# Reading the interface between a minibinder and a peptidoglycan binding-like domain

A tryptophan sits in a loop of our target, a peptidoglycan binding-like domain-containing protein from Micromonosporaceae. A nearby helix carries a second tryptophan between acidic residues.

The target: MLSTILRRLATAAAAGAILVGATLTMASPATAALPYPTCYGKRTAATFPDGALVYVPAVSSTGSTSCDLRMGNYNNEAVKVLQNAINKCNKPQNWAALVVDGDFGQKTKDYLLWAQEIRGTTVDGTYGPLTRDSLFWPLPSGAGCRQLA

Our starting binder, 72 residues long: MSKEIEELLKEALEKLENSDAHHAIIPIKSEEEKKEADEILKELLKDKPYPYSVVKIKNGNIKVFLFKPGDN

Structure prediction before any mutation:
């Protein structure tokens, strides 16, 4: 019961309810790195069931979609793509929309944590290929939300 | 049972407000508790701009999500 309330100097969390504070770590390869390069742009990807195309974060408009975003990525077009997808497809209806400003701050992280938990993927508040494959993505037409094929 | 969940949620909110934490995630045992948690949080948070959600997740578990406001 009380484990969901406890706070430590740690990232937000996983099961057992970590209260999130700011985390400051000394620089090291492990501290600075996520498994994939940072996303900076967007590209199309095919969805179920009919192959309709959506935009997802990518290294560039022609680059890999195997890329990461996290708190601290600012002025970033890929973050805007993620924020738009959260607003349209991956948040409770009654939550205020994220500002689609390309700044991955605490609110974007909190909303992503909820989405990751709901979609049943790694709950770490960072975006990567596992989260990409688990989220729903908005059709550009506005006709609905789809999951990647 | 309803007193237990109300006390738990009040304690979680107090700790959230008195700390640097930005969220609390609280496991809920049953559909009955889910309904009660939603009603309790609606009242506790009626004057506070804290997003919350009481949801059944993919594996069948039920959780309360409670966030403080933060930078975008």
């Amino acid at each position: 019961m009380l484990s969901t309330i406890l706070r430590r100097l740690a990232t937000a969390a996983a099961a057992g309810a970590i209260l999130v504070g700011a985390t400051l770590t000394m620089a090291s390869p492990a501290t600075a790195a996520l498994p994939y390069p940072t996303c900076y742009g967007k590209r199309t990807a095919a969805t179920f069931p009919d192959g309709a195309l959506v935009y997802v974060p990518a290294v560039s408009s022609t680059g890999s979609t195997s890329c990461d975003l996290r708190m601290g990525n600012y002025n970033n077009e890929a973050v805007k793509v993620l924020q738009n997808a959260i607003n349209k497809c991956n948040k409770p209806q009654n939550w205020a929309a994220l500002v689609v400003d390309g700044d991955f701050g605490q609110k974007t992280k909190d909303y992503l944590l909820w989405a990751q938990e709901i979609r049943g993927t790694t709950v770490d508040g960072t975006y990567g290929p596992l989260t990409r494959d688990s989220l729903f993505w908005p059709l550009p037409s506005g006709a609905g939300c789809r999951q990647l094929a | 049972m309803s007193k237990e969940i109300e006390e738990l949620l009040k304690e979680a909110l107090e700790k959230l407000e008195n700390s640097d934490a930005h969220h609390a995630i609280i496991p809920i045992k049953s559909e009955e508790e889910k309904k009660e948690a939603d009603e309790i949080l609606k009242e506790l948070l009626k004057d506070k701009p804290y997003p919350y959600s009481v949801v059944k997740i993919k594996n069948g578990n039920i959780k309360v999500f409670l966030f403080k406001p933060g930078d975008n």

Every structure here is predicted, and every verdict on binding is computed from those structures rather than measured.

At the start, the binder's second and third strands lie against target Trp95, Trp114 and Glu117, while its tail hydrogen-bonds to the target between Val99 and Thr108. Each design mutates the best binder so far, the incumbent.

## Leucine 8 to phenylalanine, glutamate 11 to arginine, aspartate 20 to phenylalanine, lysine 63 to arginine

Do these mutations leave predicted binding better or worse? Worse. On the third strand, binder Lys63 forms a salt bridge with target Glu117, which arginine only grazes in a shifted pose. The other three positions have no firm contact before or after, so the cause is uncertain.

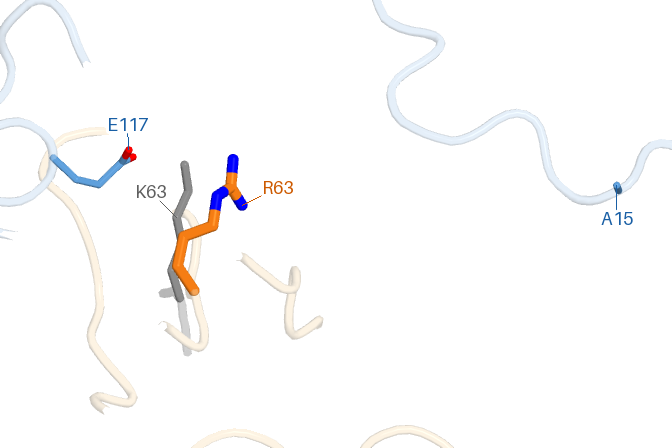
Lysine 63 (gray) to arginine (orange), with target Ala15 and Glu117 (blue). The close-ups each come from a single predicted structure, whose polar contacts are dashed; the description keeps to bonds found in a majority of the models.

## Serine 19 to arginine, tyrosine 52 to arginine

In what direction, if any, does this pair move binding? Sharply downward, in the prediction, and the binder cannot be placed reliably. Its Ser19 has no steady contact, while its Tyr52 hydrogen-bonds to target Trp95 through the backbone. Arginine has that backbone too, so perhaps the ring helps position the second strand.

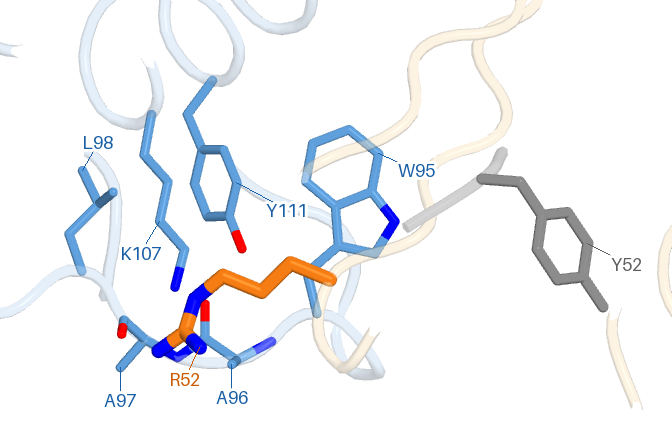
Tyrosine 52 to arginine, overlaid on the earlier pose, near target Trp95 and Tyr111.

## Lysine 15 to phenylalanine, tyrosine 52 to lysine, phenylalanine 65 to serine

Which word fits this design's binding, stronger or weaker? Far weaker, as modelled, with no convincing pose. Binder Phe65 rests on target Trp114 and Glu117, a surface serine is probably too small to cover. The binder also loses its ring at 52, so we cannot separate the effects.

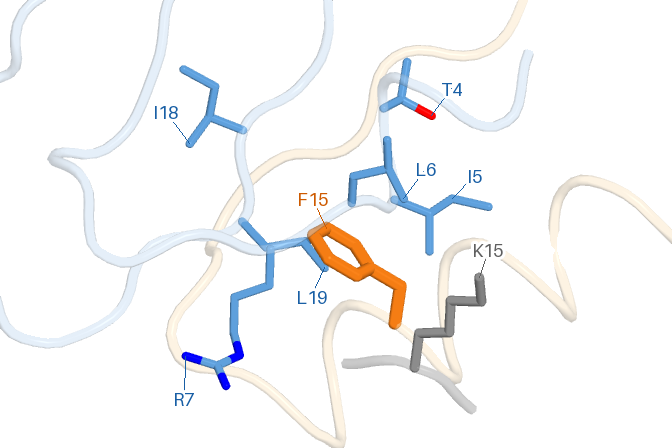
Lysine 15 to phenylalanine, overlaid on the earlier pose, near target Ile5, Leu6 and Ile18.

## Histidine 22 to proline, lysine 29 to threonine, lysine 63 to histidine

Can we say this design outperforms the incumbent? No, it is predicted to fall far short. The pose shifts, with binder Pro22 still against target Gln106 and binder Thr29 brushing target Arg8. The salt bridge to target Glu117 becomes a hydrogen bond from mostly neutral histidine, which may cost some attraction.

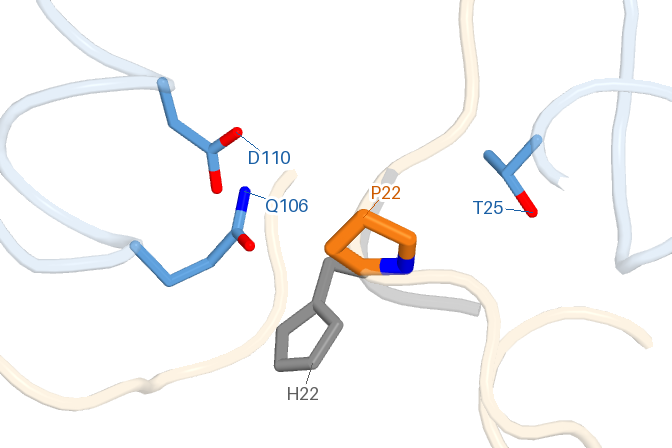
Histidine 22 to proline near target Gln106 and Asp110, with the old binder overlaid on the new pose.

## Leucine 8 to alanine, phenylalanine 67 to arginine

Would you regret ordering this pair? Probably; computed binding gets much worse, and no dependable pose emerges. Binder Leu8 has no steady contact, but binder Phe67 lies against target Trp95 and Asp110. Despite that nearby acid, the spot may prefer a nonpolar side chain.

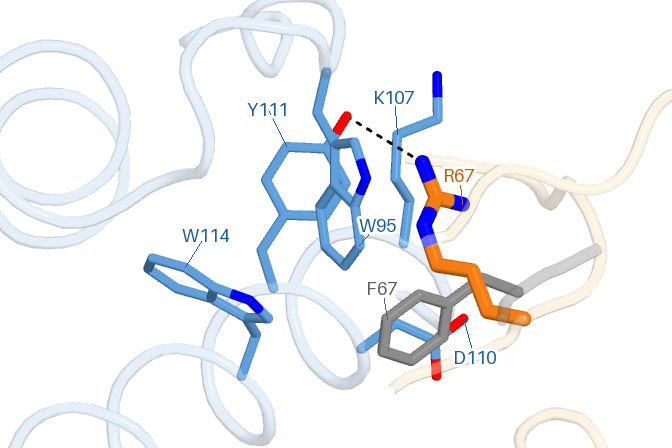
Phenylalanine 67 to arginine among target Trp95, Asp110, Tyr111 and Trp114.

## Histidine 23 to arginine, proline 27 to glutamine

What would you anticipate from these first-strand mutations? The prediction is an improvement, and both carry forward. Binder residue 23 moves from target Val20 to Leu113, plausibly helped by arginine's reach. In the shifted pose, binder Phe67 gains target Trp114, while binder Ile57 leaves target Glu117. Binder residue 27 holds no contact either way, though removing proline might steady the strand.

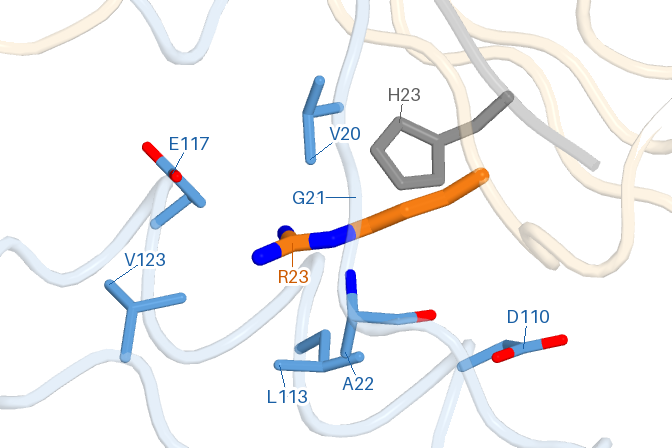
Histidine 23 to arginine, with target Val20, Asp110 and Leu113.

## Histidine 22 to serine, lysine 29 to glutamate, proline 51 to glutamate, tyrosine 52 to phenylalanine

Tell me, is predicted binding now better or worse? Better, and all four join the incumbent. Binder Ser22 keeps histidine's packing on target Gln106 and adds hydrogen bonds to target Gln106, Asp110 and Gly16. Reversing the charge at binder position 29 turns a glancing contact with target Arg8 into a salt bridge.

Binder Glu51 stays on target Trp95 and adds a hydrogen bond to the backbone of target Ala96, while binder Phe52 preserves tyrosine's backbone bond. Binder Arg23 also gains a salt bridge to target Asp110. Better polar pairing seems to help, but no single mutation can claim the credit.

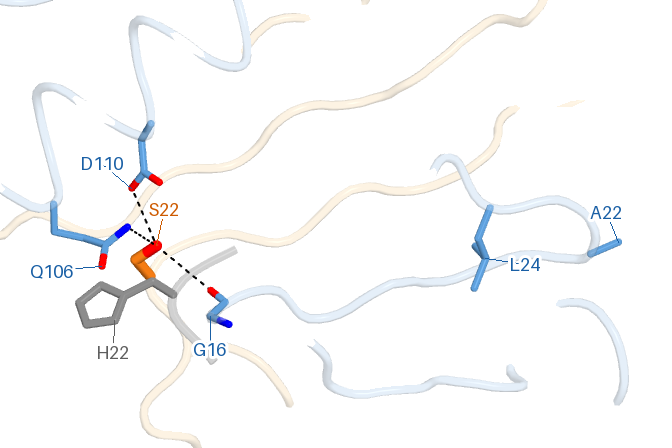
Histidine 22 to serine, with target Gly16, Gln106 and Asp110.

## Leucine 16 to phenylalanine, alanine 24 to proline, glutamate 29 to glutamine, phenylalanine 52 to glutamate

Which way does binding move here? Steeply down in the model, leaving the pose unresolved. Neutral glutamine cannot keep the salt bridge to target Arg8, proline may distort the binder's first strand, and its position 52 again loses a ring. Any of these could contribute.

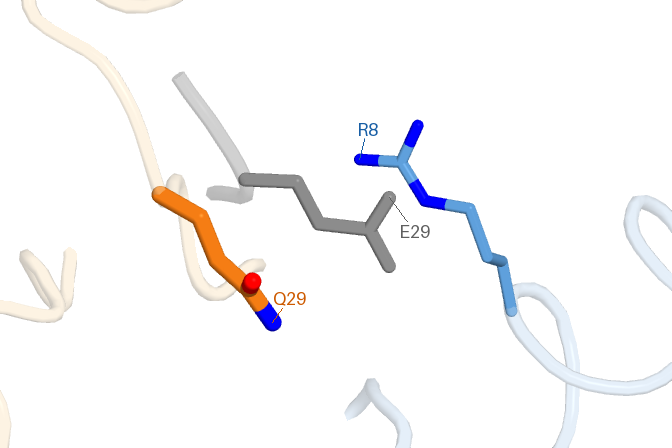
Glutamate 29 to glutamine, overlaid on the earlier pose, beside target Arg8.

## Glutamate 11 to arginine, glutamate 33 to glutamine, lysine 63 to methionine, phenylalanine 65 to glutamate

Stronger or weaker? Much weaker, by prediction, with no trustworthy placement. Binder Glu33 and Lys63 give up the charges that pair with target Arg8 and Glu117. Replacing binder Phe65 also puts an acid where a ring meets target Trp114 and Glu117, which probably invites repulsion.

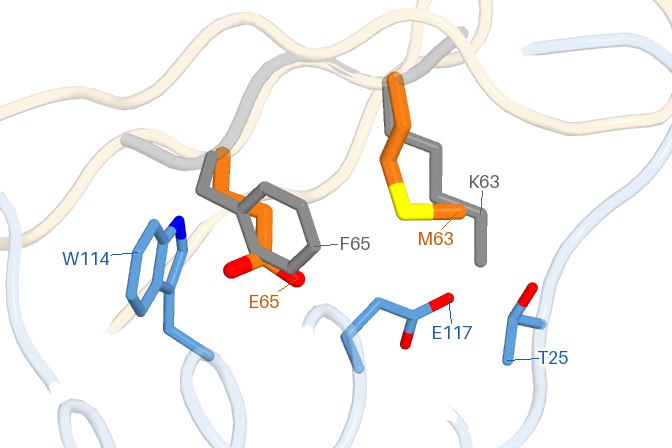
Phenylalanine 65 to glutamate and lysine 63 to methionine, overlaid on the earlier pose, near target Trp114 and Glu117.

## Alanine 21 to histidine, glutamate 51 to valine, lysine 63 to asparagine

Does this trio beat the incumbent? No, its computed binding is far poorer. Binder Ala21 nestles against target Gly16, Ala17 and Ile18, whereas histidine merely skims target Thr23. Valine keeps target Trp95 but drops the bond to target Ala96, and short, neutral asparagine hardly reaches target Glu117. These losses may add up.

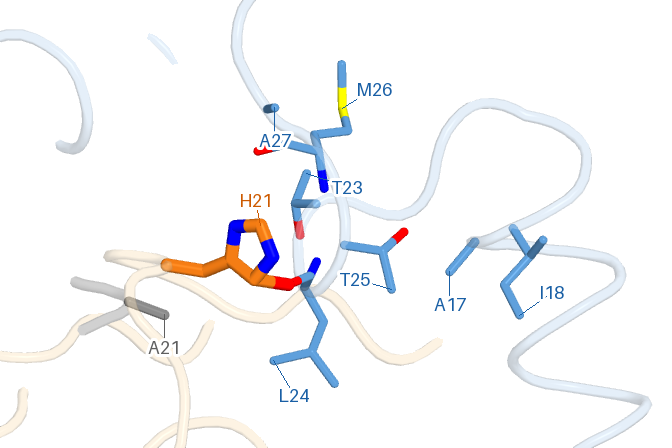
Alanine 21 to histidine, with target Ala17, Ile18 and Thr23.

## Arginine 23 to glutamate, lysine 58 to glutamate, lysine 63 to arginine

Is this an order you would regret? Probably; expected binding falls a long way. The pose shifts, and binder Glu23 puts a like charge beside target Asp110, where arginine makes a salt bridge. Binder residue 58 loses its hold on target Arg119. Binder Arg63 keeps the bridge to target Glu117 this time, so the charge reversals are the likelier causes.

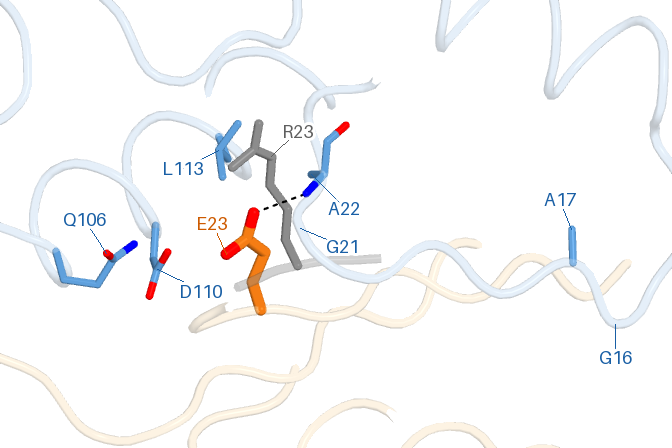
Arginine 23 to glutamate, with target Asp110 and Leu113.

## Alanine 21 to glutamate, phenylalanine 65 to tryptophan, phenylalanine 67 to isoleucine

What outcome do you expect? An improvement in modelled binding, making this the incumbent. Binder Trp65 keeps target Trp114 and Glu117 and extends to Leu113. Beside it, isoleucine gives up target Trp114 but retains Trp95, Asp110 and Tyr111. A larger ring with a smaller nonpolar neighbour may fit this helix better.

Binder Phe52 also gains a backbone bond to target Asn94. Binder Glu21 loses alanine's packing, which suggests those contacts are dispensable.

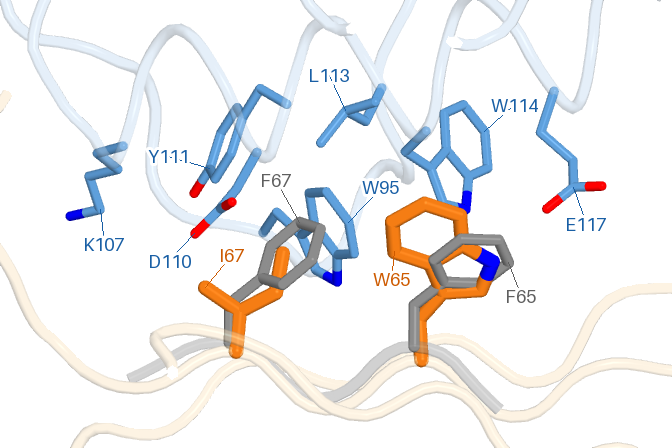
Phenylalanine 65 to tryptophan and phenylalanine 67 to isoleucine, with target Trp95, Leu113 and Trp114.

## Isoleucine 25 to serine, phenylalanine 52 to asparagine, lysine 58 to phenylalanine

Better or worse than the incumbent? Far worse, the prediction says, although binder Ser25 gains a backbone bond to target Thr11. Binder residue 58 trades target Arg119 for Gly120, losing a hydrogen bond. Binder Asn52 keeps both backbone bonds, yet its neighbour Ser53 stops packing against target Trp114, hinting that the ring helps seat this strand.

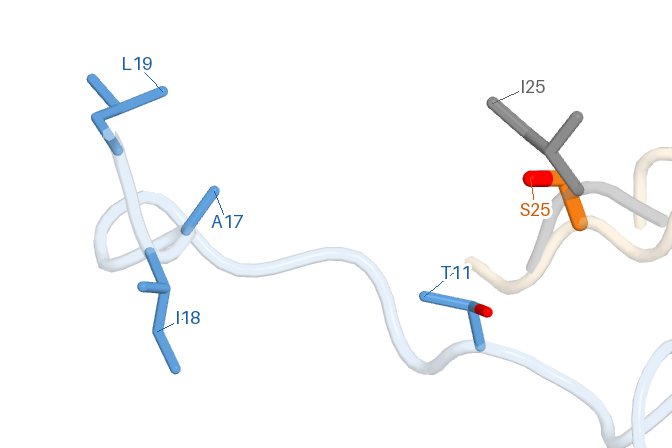
Isoleucine 25 to serine, with target Thr11, Ile18 and Leu19.

## Glutamate 21 to serine, arginine 23 to histidine, alanine 24 to valine, tryptophan 65 to leucine

Where do these mutations send binding? Far downward, as computed, with a shifted pose. Binder His23 offers target Asp110 a hydrogen bond in place of a salt bridge. Binder Leu65 touches target Trp95 and Trp114 but leaves Leu113 and Glu117. Lost charge and lost coverage are both plausible causes.

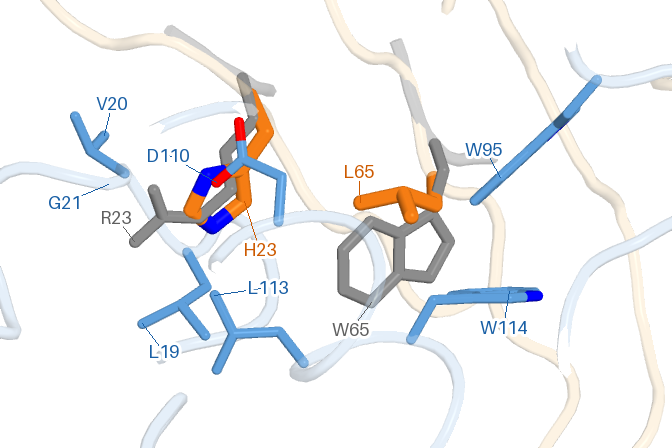
Arginine 23 to histidine and tryptophan 65 to leucine, with target Trp95, Asp110 and Trp114.

## Glutamate 4 to aspartate, leucine 8 to histidine, serine 22 to valine

Would you call this one stronger or weaker? Much weaker in the prediction. Histidine loses leucine's packing against target Arg8. Valine still touches target Gln106 but, lacking a hydroxyl, loses the hydrogen bonds to it and to target Asp110. The pose shifts, so these contacts may help orient the binder.

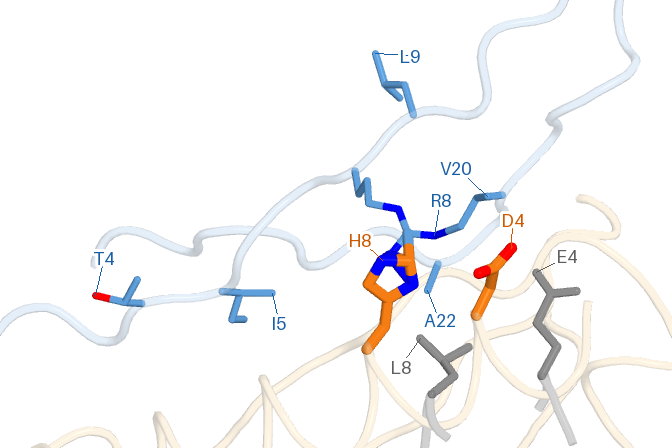
Leucine 8 to histidine and glutamate 4 to aspartate, with target Ile5, Arg8 and Leu9.

## Isoleucine 5 to valine, glutamate 21 to arginine, glutamate 29 to glutamine, lysine 63 to serine

Is it fair to say this design surpasses the incumbent? No, it is predicted to do far worse. The pose moves, but the mutated residues lose only faint contacts with target Arg8 and Glu117. The contacts do not explain so large a drop.

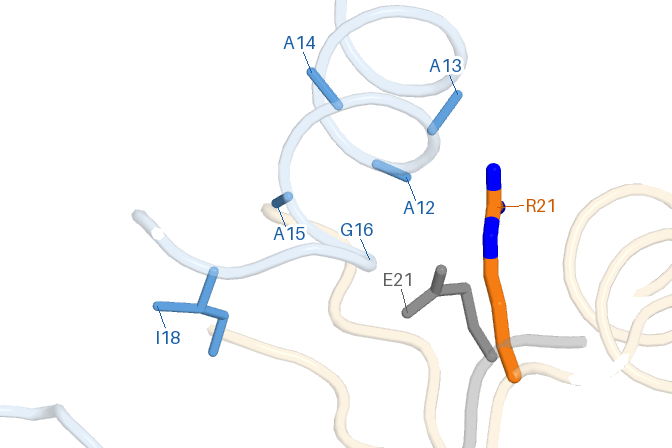
Glutamate 21 to arginine, with target Ala15, Gly16 and Ile18.

## What does this target want?

The overall best is the incumbent that introduces Glu21, Trp65 and Ile67 and inherits Ser22, Arg23, Gln27, Glu29, Glu51 and Phe52. Its predicted binding is far better than the start's, with a confidently modelled interface.

Its sequence: MSKEIEELLKEALEKLENSDESRAIIQIESEEEKKEADEILKELLKDKPYEFSVVKIKNGNIKVWLIKPGDN

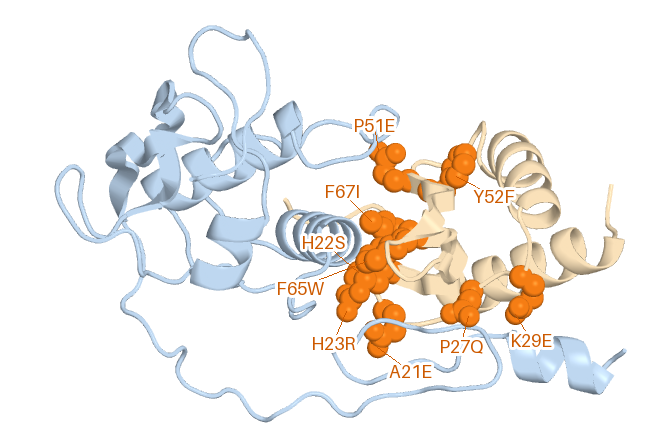
The final complex, with the target pale blue, the binder pale orange and side chains that differ from the start as orange spheres.

The predictions favor nonpolar cover around target Trp95 and Trp114, from a large aromatic at binder position 65 and a hydrophobic neighbour at 67. They favor a ring at binder position 52, although its hydrogen bonds use the backbone. Around target Gln106 and Asp110, they favor a small hydroxyl side chain at binder position 22 and arginine at 23.

At the edges, binder Leu8 and Glu33 meet target Arg8, binder Glu51 bonds to target Ala96, and binder Lys58 holds target Arg119. The binder's Ser53, Val55, Ile57, Asp71 and Asn72 also make contacts but remain untested.

In the binder, the predictions argue against polar or charged replacements at 52, 65 and 67, an acid at 23, and replacing Lys63, faint as its final contact is. Because the mutations always come in groups, each preference remains an inference.